# A minibinder against an Alteromonas YqcC-like protein

The starting design is a helical minibinder of 68 residues that rests its first and third helices against a YqcC-like domain-containing protein from an unclassified Alteromonas. All structures and binding effects here are computed rather than measured, and may be mistaken.

Target sequence: MSYIALSAALDVLAITMQKANLWPEQVPTKEALQSSEPFAIDTMPFESWLAFIFIPKMRMIVDEKMPIPPMNIAPAAEVYLHLTNEDSAGKGVVEQLQRIDAIAKQYQVSFKNSDGKYS

Starting binder: MSEEELEDFFIKHSGPIIIIVKEGVEKGLSKKEIRRLVLEFAKRRGFDPEQEKFAMRIFERAWEKLSQ

On binder helix 1, F10 and I11 settle into a hydrophobic patch around target W49, while I18 covers target P75, A76, V79 and Y80. The backbones of binder I11 and G15 hydrogen-bond to that of target N72. Salt bridges join binder E7 and D8 to target K57, and binder K22 to target E78. On helix 3, binder F54 and R57 meet the target loop around F39, and binder R61, K65 and L66 lie along target V79 and Y80.

Each round makes replacements in the reference, the best binder so far, which is initially the starting design.

## Helix 1 and the target surface from N72 to Y80

Round 1 makes L6T and I18T, and the predicted outcome for target engagement is essentially no change, so the reference stays. Binder T6 lets go of target P38. T18 keeps target A76 and V79 but no longer reaches P75 or Y80. Threonine is branched like isoleucine and has a methyl group, which may preserve enough of the nonpolar contact.

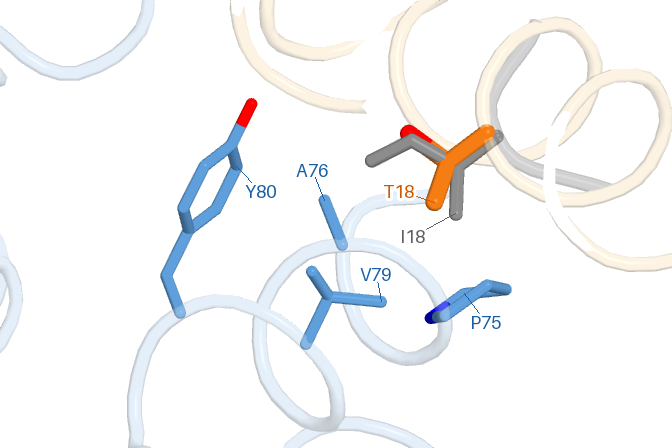
I18T, with the old side chain in gray, the new one in orange, and target P75, A76, V79 and Y80 in blue. Each close-up shows one of several predicted models, with close polar atoms joined by dashes; the description keeps to bonds found in a majority of the models.

Round 2 combines G15Q, K22T and K65Q. As long as these are included, the binder is expected to fall far short of the reference. It has no reliable placement, so its new contacts are unknown. Glutamine may crowd the spot where binder G15 approaches target N72, and threonine cannot reproduce the salt bridge to target E78.

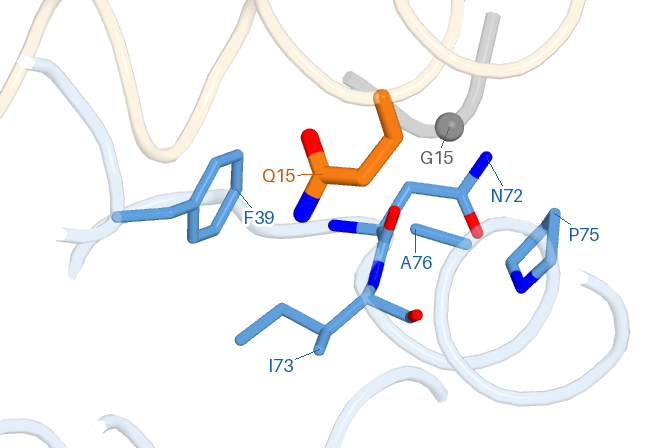
G15Q with target F39, N72, I73, P75 and A76.

In round 3, L6A, I18P and R57L probably leave the binder holding the target far less tightly, with no dependable binding mode predicted. Proline lacks the amide hydrogen that a helix uses, so it may distort helix 1 opposite target P75 and A76. Leucine also removes the charge that pairs binder R57 with target D42.

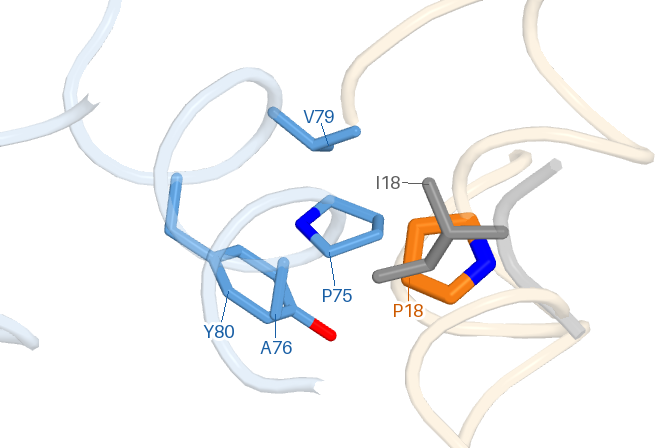
I18P with target P75, A76, V79 and Y80.

For the K12M and I18E variant of round 4, the interface is predicted to bind far worse, and its geometry is uncertain. Methionine could plausibly lie against target P70 as lysine does. Glutamate is the likelier problem, since it brings a charge to the largely nonpolar surface that binder I18 covers.

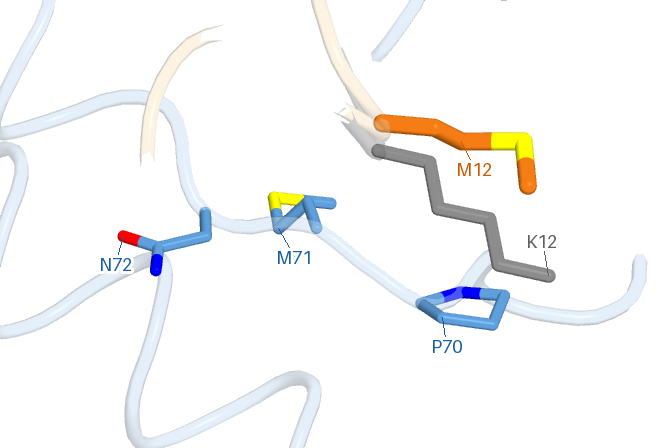
K12M, with the variant laid onto the earlier design's pose, beside target P70, M71 and N72.

Round 5 tries P16Y and I18Y, and the computed outcome for engagement is a large loss. In the reference, binder P16 touches target N72 and I18 fits against the target helix that carries V79. Two bulky rings may not fit so close an approach, although the variant is too uncertainly placed to confirm a clash.

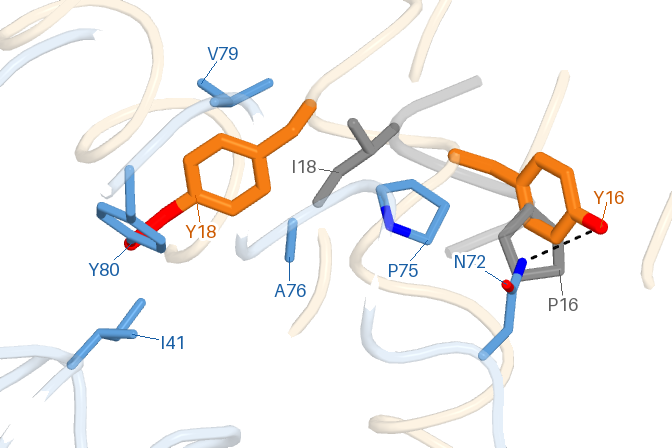
I18Y and P16Y with target I41, N72, P75, A76, V79 and Y80.

## Hydrophobic contacts across both helices

With I11Q, F54S and K65L included in round 6, the binder is expected to trail the reference by a wide margin. It finds no convincing position. Binder I11 normally nestles among target W49, F54, K57 and M71, and the binder's own F54 leans on target F39. Making both polar probably sacrifices hydrophobic burial, though the three replacements cannot be separated.

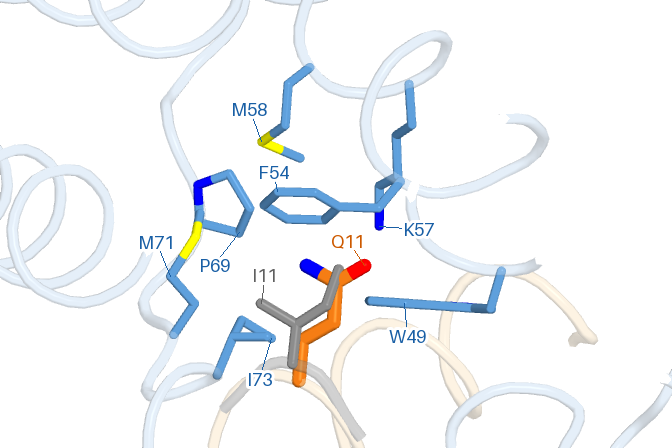
I11Q with target W49, F54, K57, M71 and their neighbours.

Round 7 brings S14G and L66I, which are predicted to leave the binder bound less tightly. Binder S14 only grazes target N72, I73 and A76, and glycine makes no lasting contact. Binder I66 still meets target V79, but K65 loses that residue and I18 loses target P75. A new salt bridge from binder E4 to target K57 apparently does not make up for the looser packing.

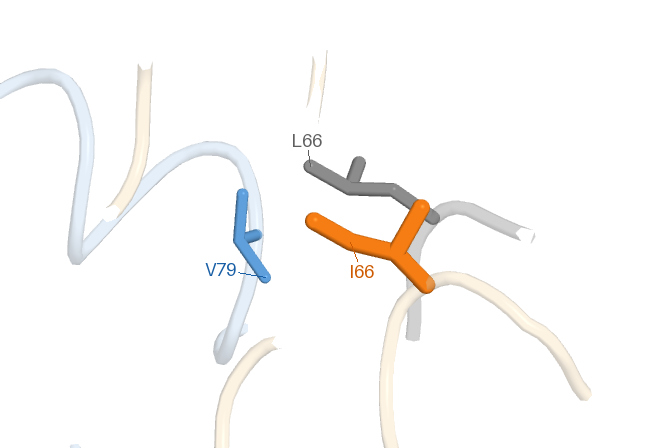
L66I beside target V79.

For round 8's variant, with L6I, I11Q and R61L, the modelled interface binds far worse. No trustworthy arrangement emerges. The replacements alter the binder's partners for target P38 and Y80, and again put a polar amide where I11 meets target W49 and M71. A second large loss involving I11Q suggests that this site needs a nonpolar side chain.

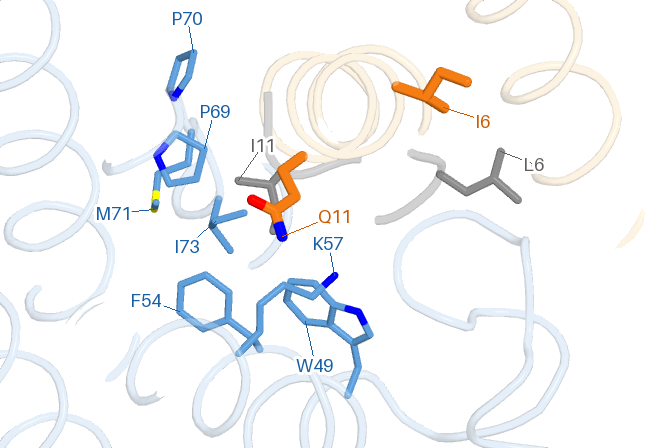
I11Q and L6I with target residues including W49, F54, K57 and M71.

The predicted outcome of L6Y, G15N and F54D in round 9 is a large loss of engagement, with the binder's placement unresolved. Asparagine adds bulk where binder G15 bonds to the backbone of target N72, and aspartate offers target F39 a charge instead of an aromatic ring. Either could be responsible, as could the larger residue facing target P38.

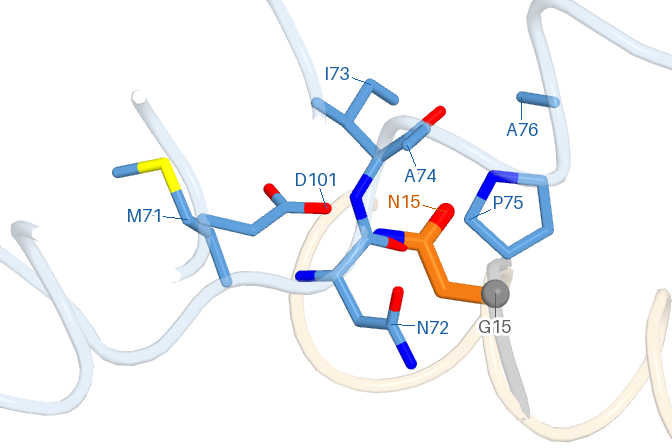
G15N, with the variant laid onto the earlier design's pose, near target M71 to A76 and D101.

Round 10 pairs F10I with G15S. As long as both are present, the binder is expected to underperform the reference badly, and it cannot be docked with confidence. Isoleucine may not span the patch that binder F10 fills between target I41, W49 and Y80. All three replacements of binder G15 accompany large losses, which suggests little room there, though none is tested alone.

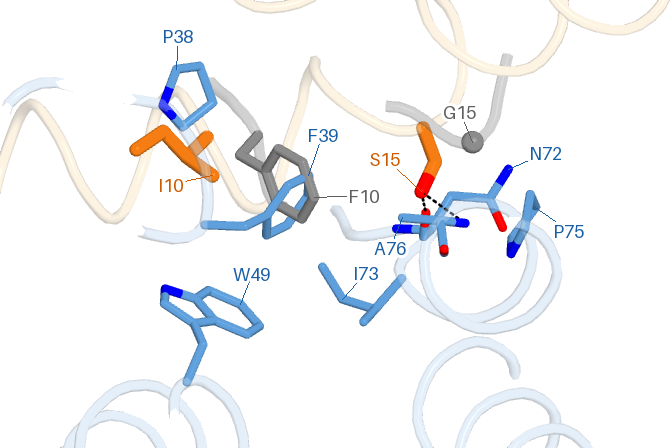
F10I and G15S with target P38, F39, W49, N72, I73, P75 and A76.

## Helix 3 and its target partners

In round 11, L6I and L66F leave predicted binding about as tight as before, and neither is kept. Binder position 6 moves from target P38 to S36, while F66 stays on target V79. Binder F10 trades target I41 and W49 for E37, and binder E4 takes over E7's salt bridge to target K57. The gains and losses appear to balance.

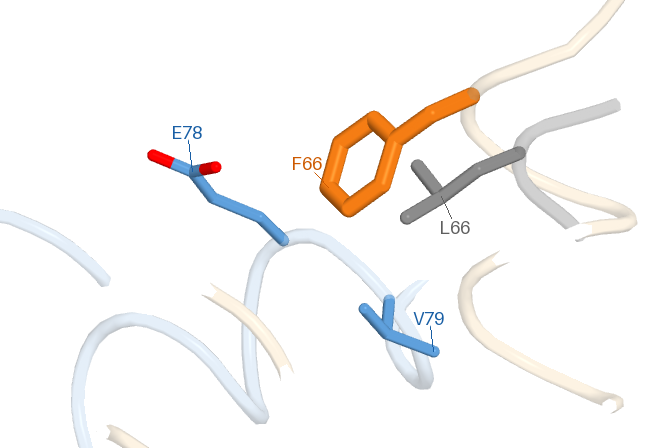
L66F beside target E78 and V79.

For the R57W and L66P variant of round 12, the interface is computed to bind far worse, with no clear pose to inspect. Tryptophan cannot replace the salt bridge from binder R57 to target D42. Proline may also fray the end of helix 3, where binder L66 rests on target V79.

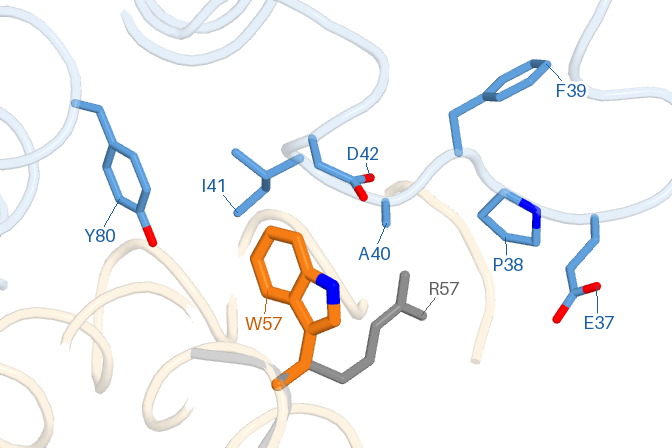
R57W with target E37 to D42 and Y80.

Round 13 makes R57N and A62W, and the predicted result for engagement is a large loss. Asparagine is short and neutral, a poor substitute for arginine opposite target F39 and D42. Binder A62 just brushes target V79, so tryptophan there could push the surfaces apart. Both explanations are tentative because the variant's position is poorly defined.

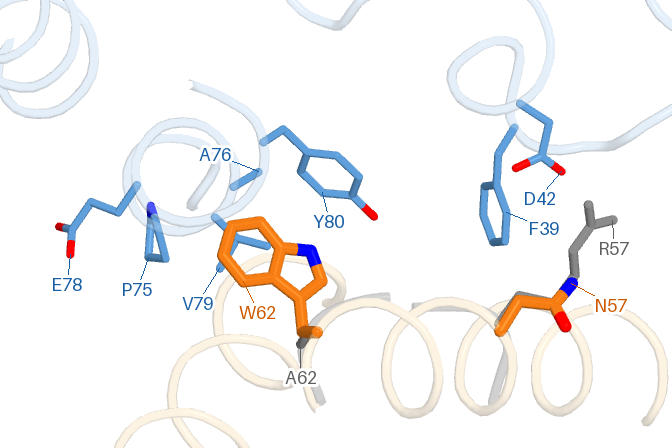
A62W and R57N, with the variant laid onto the earlier design's pose, near target residues including F39, D42, V79 and Y80.

Round 14 introduces K12M and R61Y. With both included, the binder is expected to outbind the reference by a wide margin, and it becomes the new reference. Binder M12 keeps the contact with target P70. Where R61 lay against target Y80, Y61 hydrogen-bonds to target E37 and lays its ring against E37, P38 and I41.

The pose shifts too: binder F10 leaves target I41 and W49 and gains E37, and binder E7 loses target I53. Tyrosine's flat ring and hydroxyl seem well suited to this partly nonpolar, partly acidic loop, but the gain belongs to the pair of replacements.

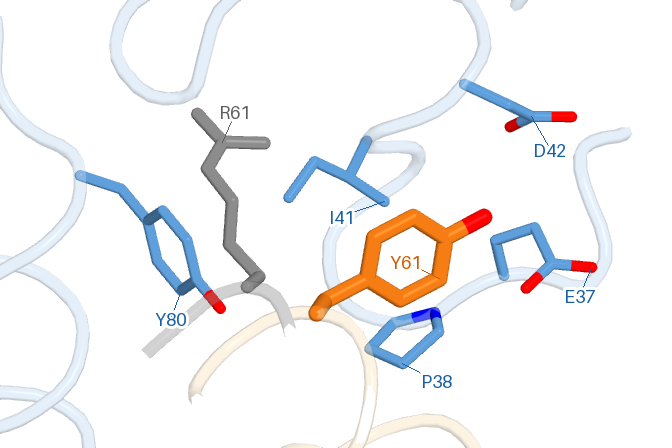
R61Y with target E37, P38, I41, D42 and Y80.

## The target's S36 to F39 loop and K57 helix

In round 15, F10D and F54Y are predicted to leave the binder attached less tightly than the new reference. Binder F10 had rested on target E37 and P38, with binder F54 just reaching target S36. The variant sits differently, and neither new residue holds a contact. Aspartate may be repelled by target E37 in this setting.

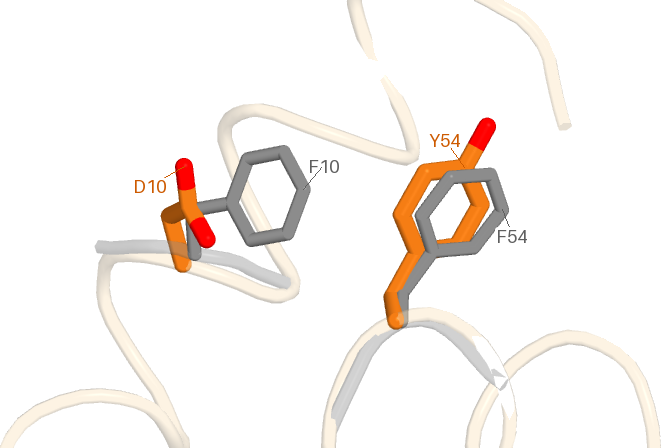
F10D and F54Y, with the old binder laid onto the new pose and no target residue close enough to draw.

For round 16's E3L and F10D variant, the modelled interface binds far worse. Binder position 3 has no stable contact as either glutamate or leucine. The pose changes again, and D10 loses the ring's contacts with target E37 and P38. The contacts do not explain why this loss exceeds the previous one.

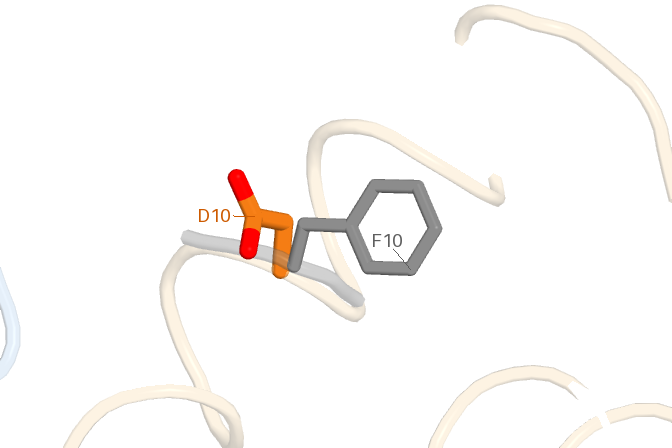
F10D, with the old binder laid onto the new pose and no target residue near enough to show.

Round 17 tests L6K and F54Y, and the computed outcome is no real change in engagement, so the reference stands. Binder K6 hydrogen-bonds to target S36 in place of leucine's packing, Y54 still only skims that serine, and binder E7 gains a hydrogen bond to target W49. Tolerance of F54Y here points to F10D as the likelier cause of the loss in round 15.

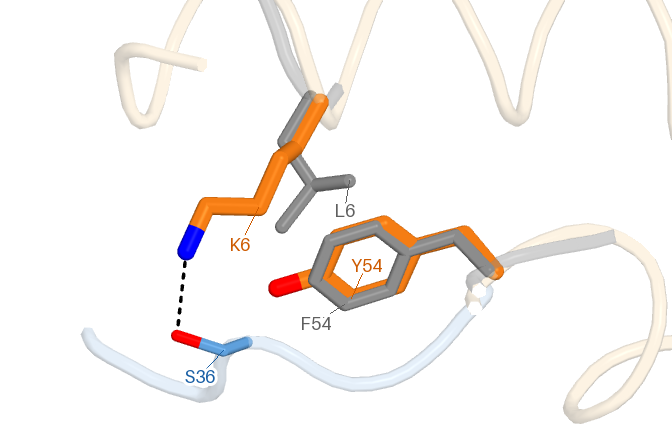
L6K and F54Y beside target S36.

Round 18 combines E7I, F10D and S14G. With all three included, the binder is predicted to outbind the reference, and they are kept. Binder I7 gives up a salt bridge to target K57 but lies against that lysine and target I53, while binder E4 supplies a new bridge. D10 now fits against target P38 and F39 and hydrogen-bonds to the F39 backbone. Binder S14 had pressed on F39, whereas G14 only grazes it.

Removing the serine side chain may let the loop approach D10, with I7 steadying the helix. That is an inference, but F10D and S14G both appear in earlier losses, so their effects seem to depend on the surrounding residues.

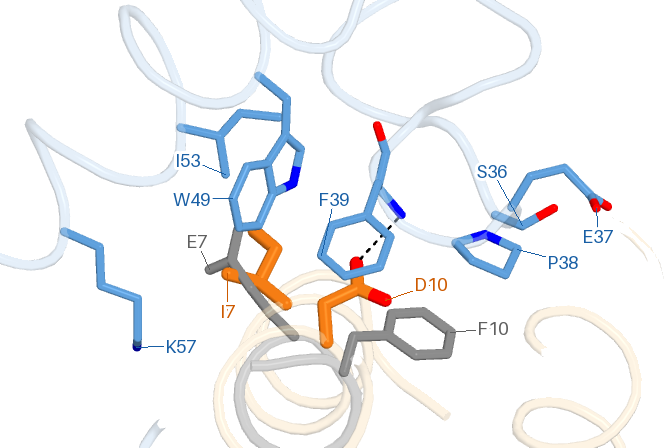
F10D and E7I with target S36 to F39, W49, I53 and K57.

## The whole interface

The best design overall is the round 18 variant, carrying E7I, F10D, K12M, S14G and R61Y. It is predicted to bind far better than the starting design, and its interface is modelled with confidence.

Final binder: MSEEELIDFDIMHGGPIIIIVKEGVEKGLSKKEIRRLVLEFAKRRGFDPEQEKFAMRIFEYAWEKLSQ

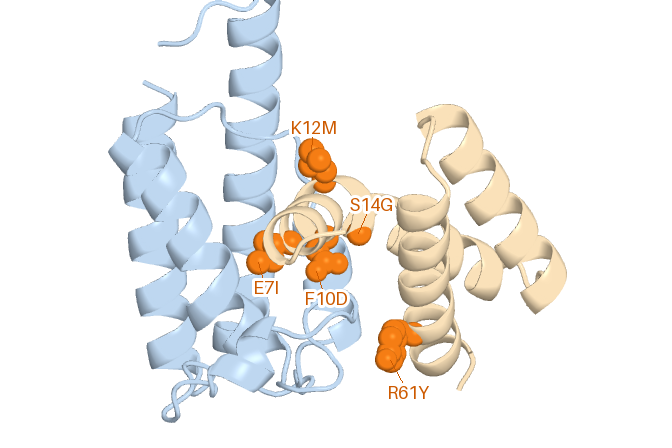
The final complex, with the target in pale blue, the binder in pale orange, and side chains that differ from the start as orange spheres.

On binder helix 1, the predictions favor a nonpolar face: I7 against target I53 and K57, I11 among target W49, F54 and M71, M12 on target P69 and P70, and I18 on target F39, P75 and A76. Complementary charges flank it, with binder E4 and D8 pairing with target K57, and binder K22 with target E78.

At the target's E37 to I41 loop, they favor packing combined with hydrogen bonds, from tyrosine at binder position 61 and aspartate at 10, the latter only as seen alongside I7 and G14. Binder F54, R57 and I58 gather around target P38, with the arginine also bridging to target E37. Binder position 6 accepts varied side chains, and leucine or phenylalanine at 66 can cover target V79.

The predictions argue against enlarging binder G15, making I11 polar, putting a charge or a large ring at 18, giving up R57 or the aromatic ring at 54, and adding proline to either contact helix. Each of these warnings rests on replacements made in combination.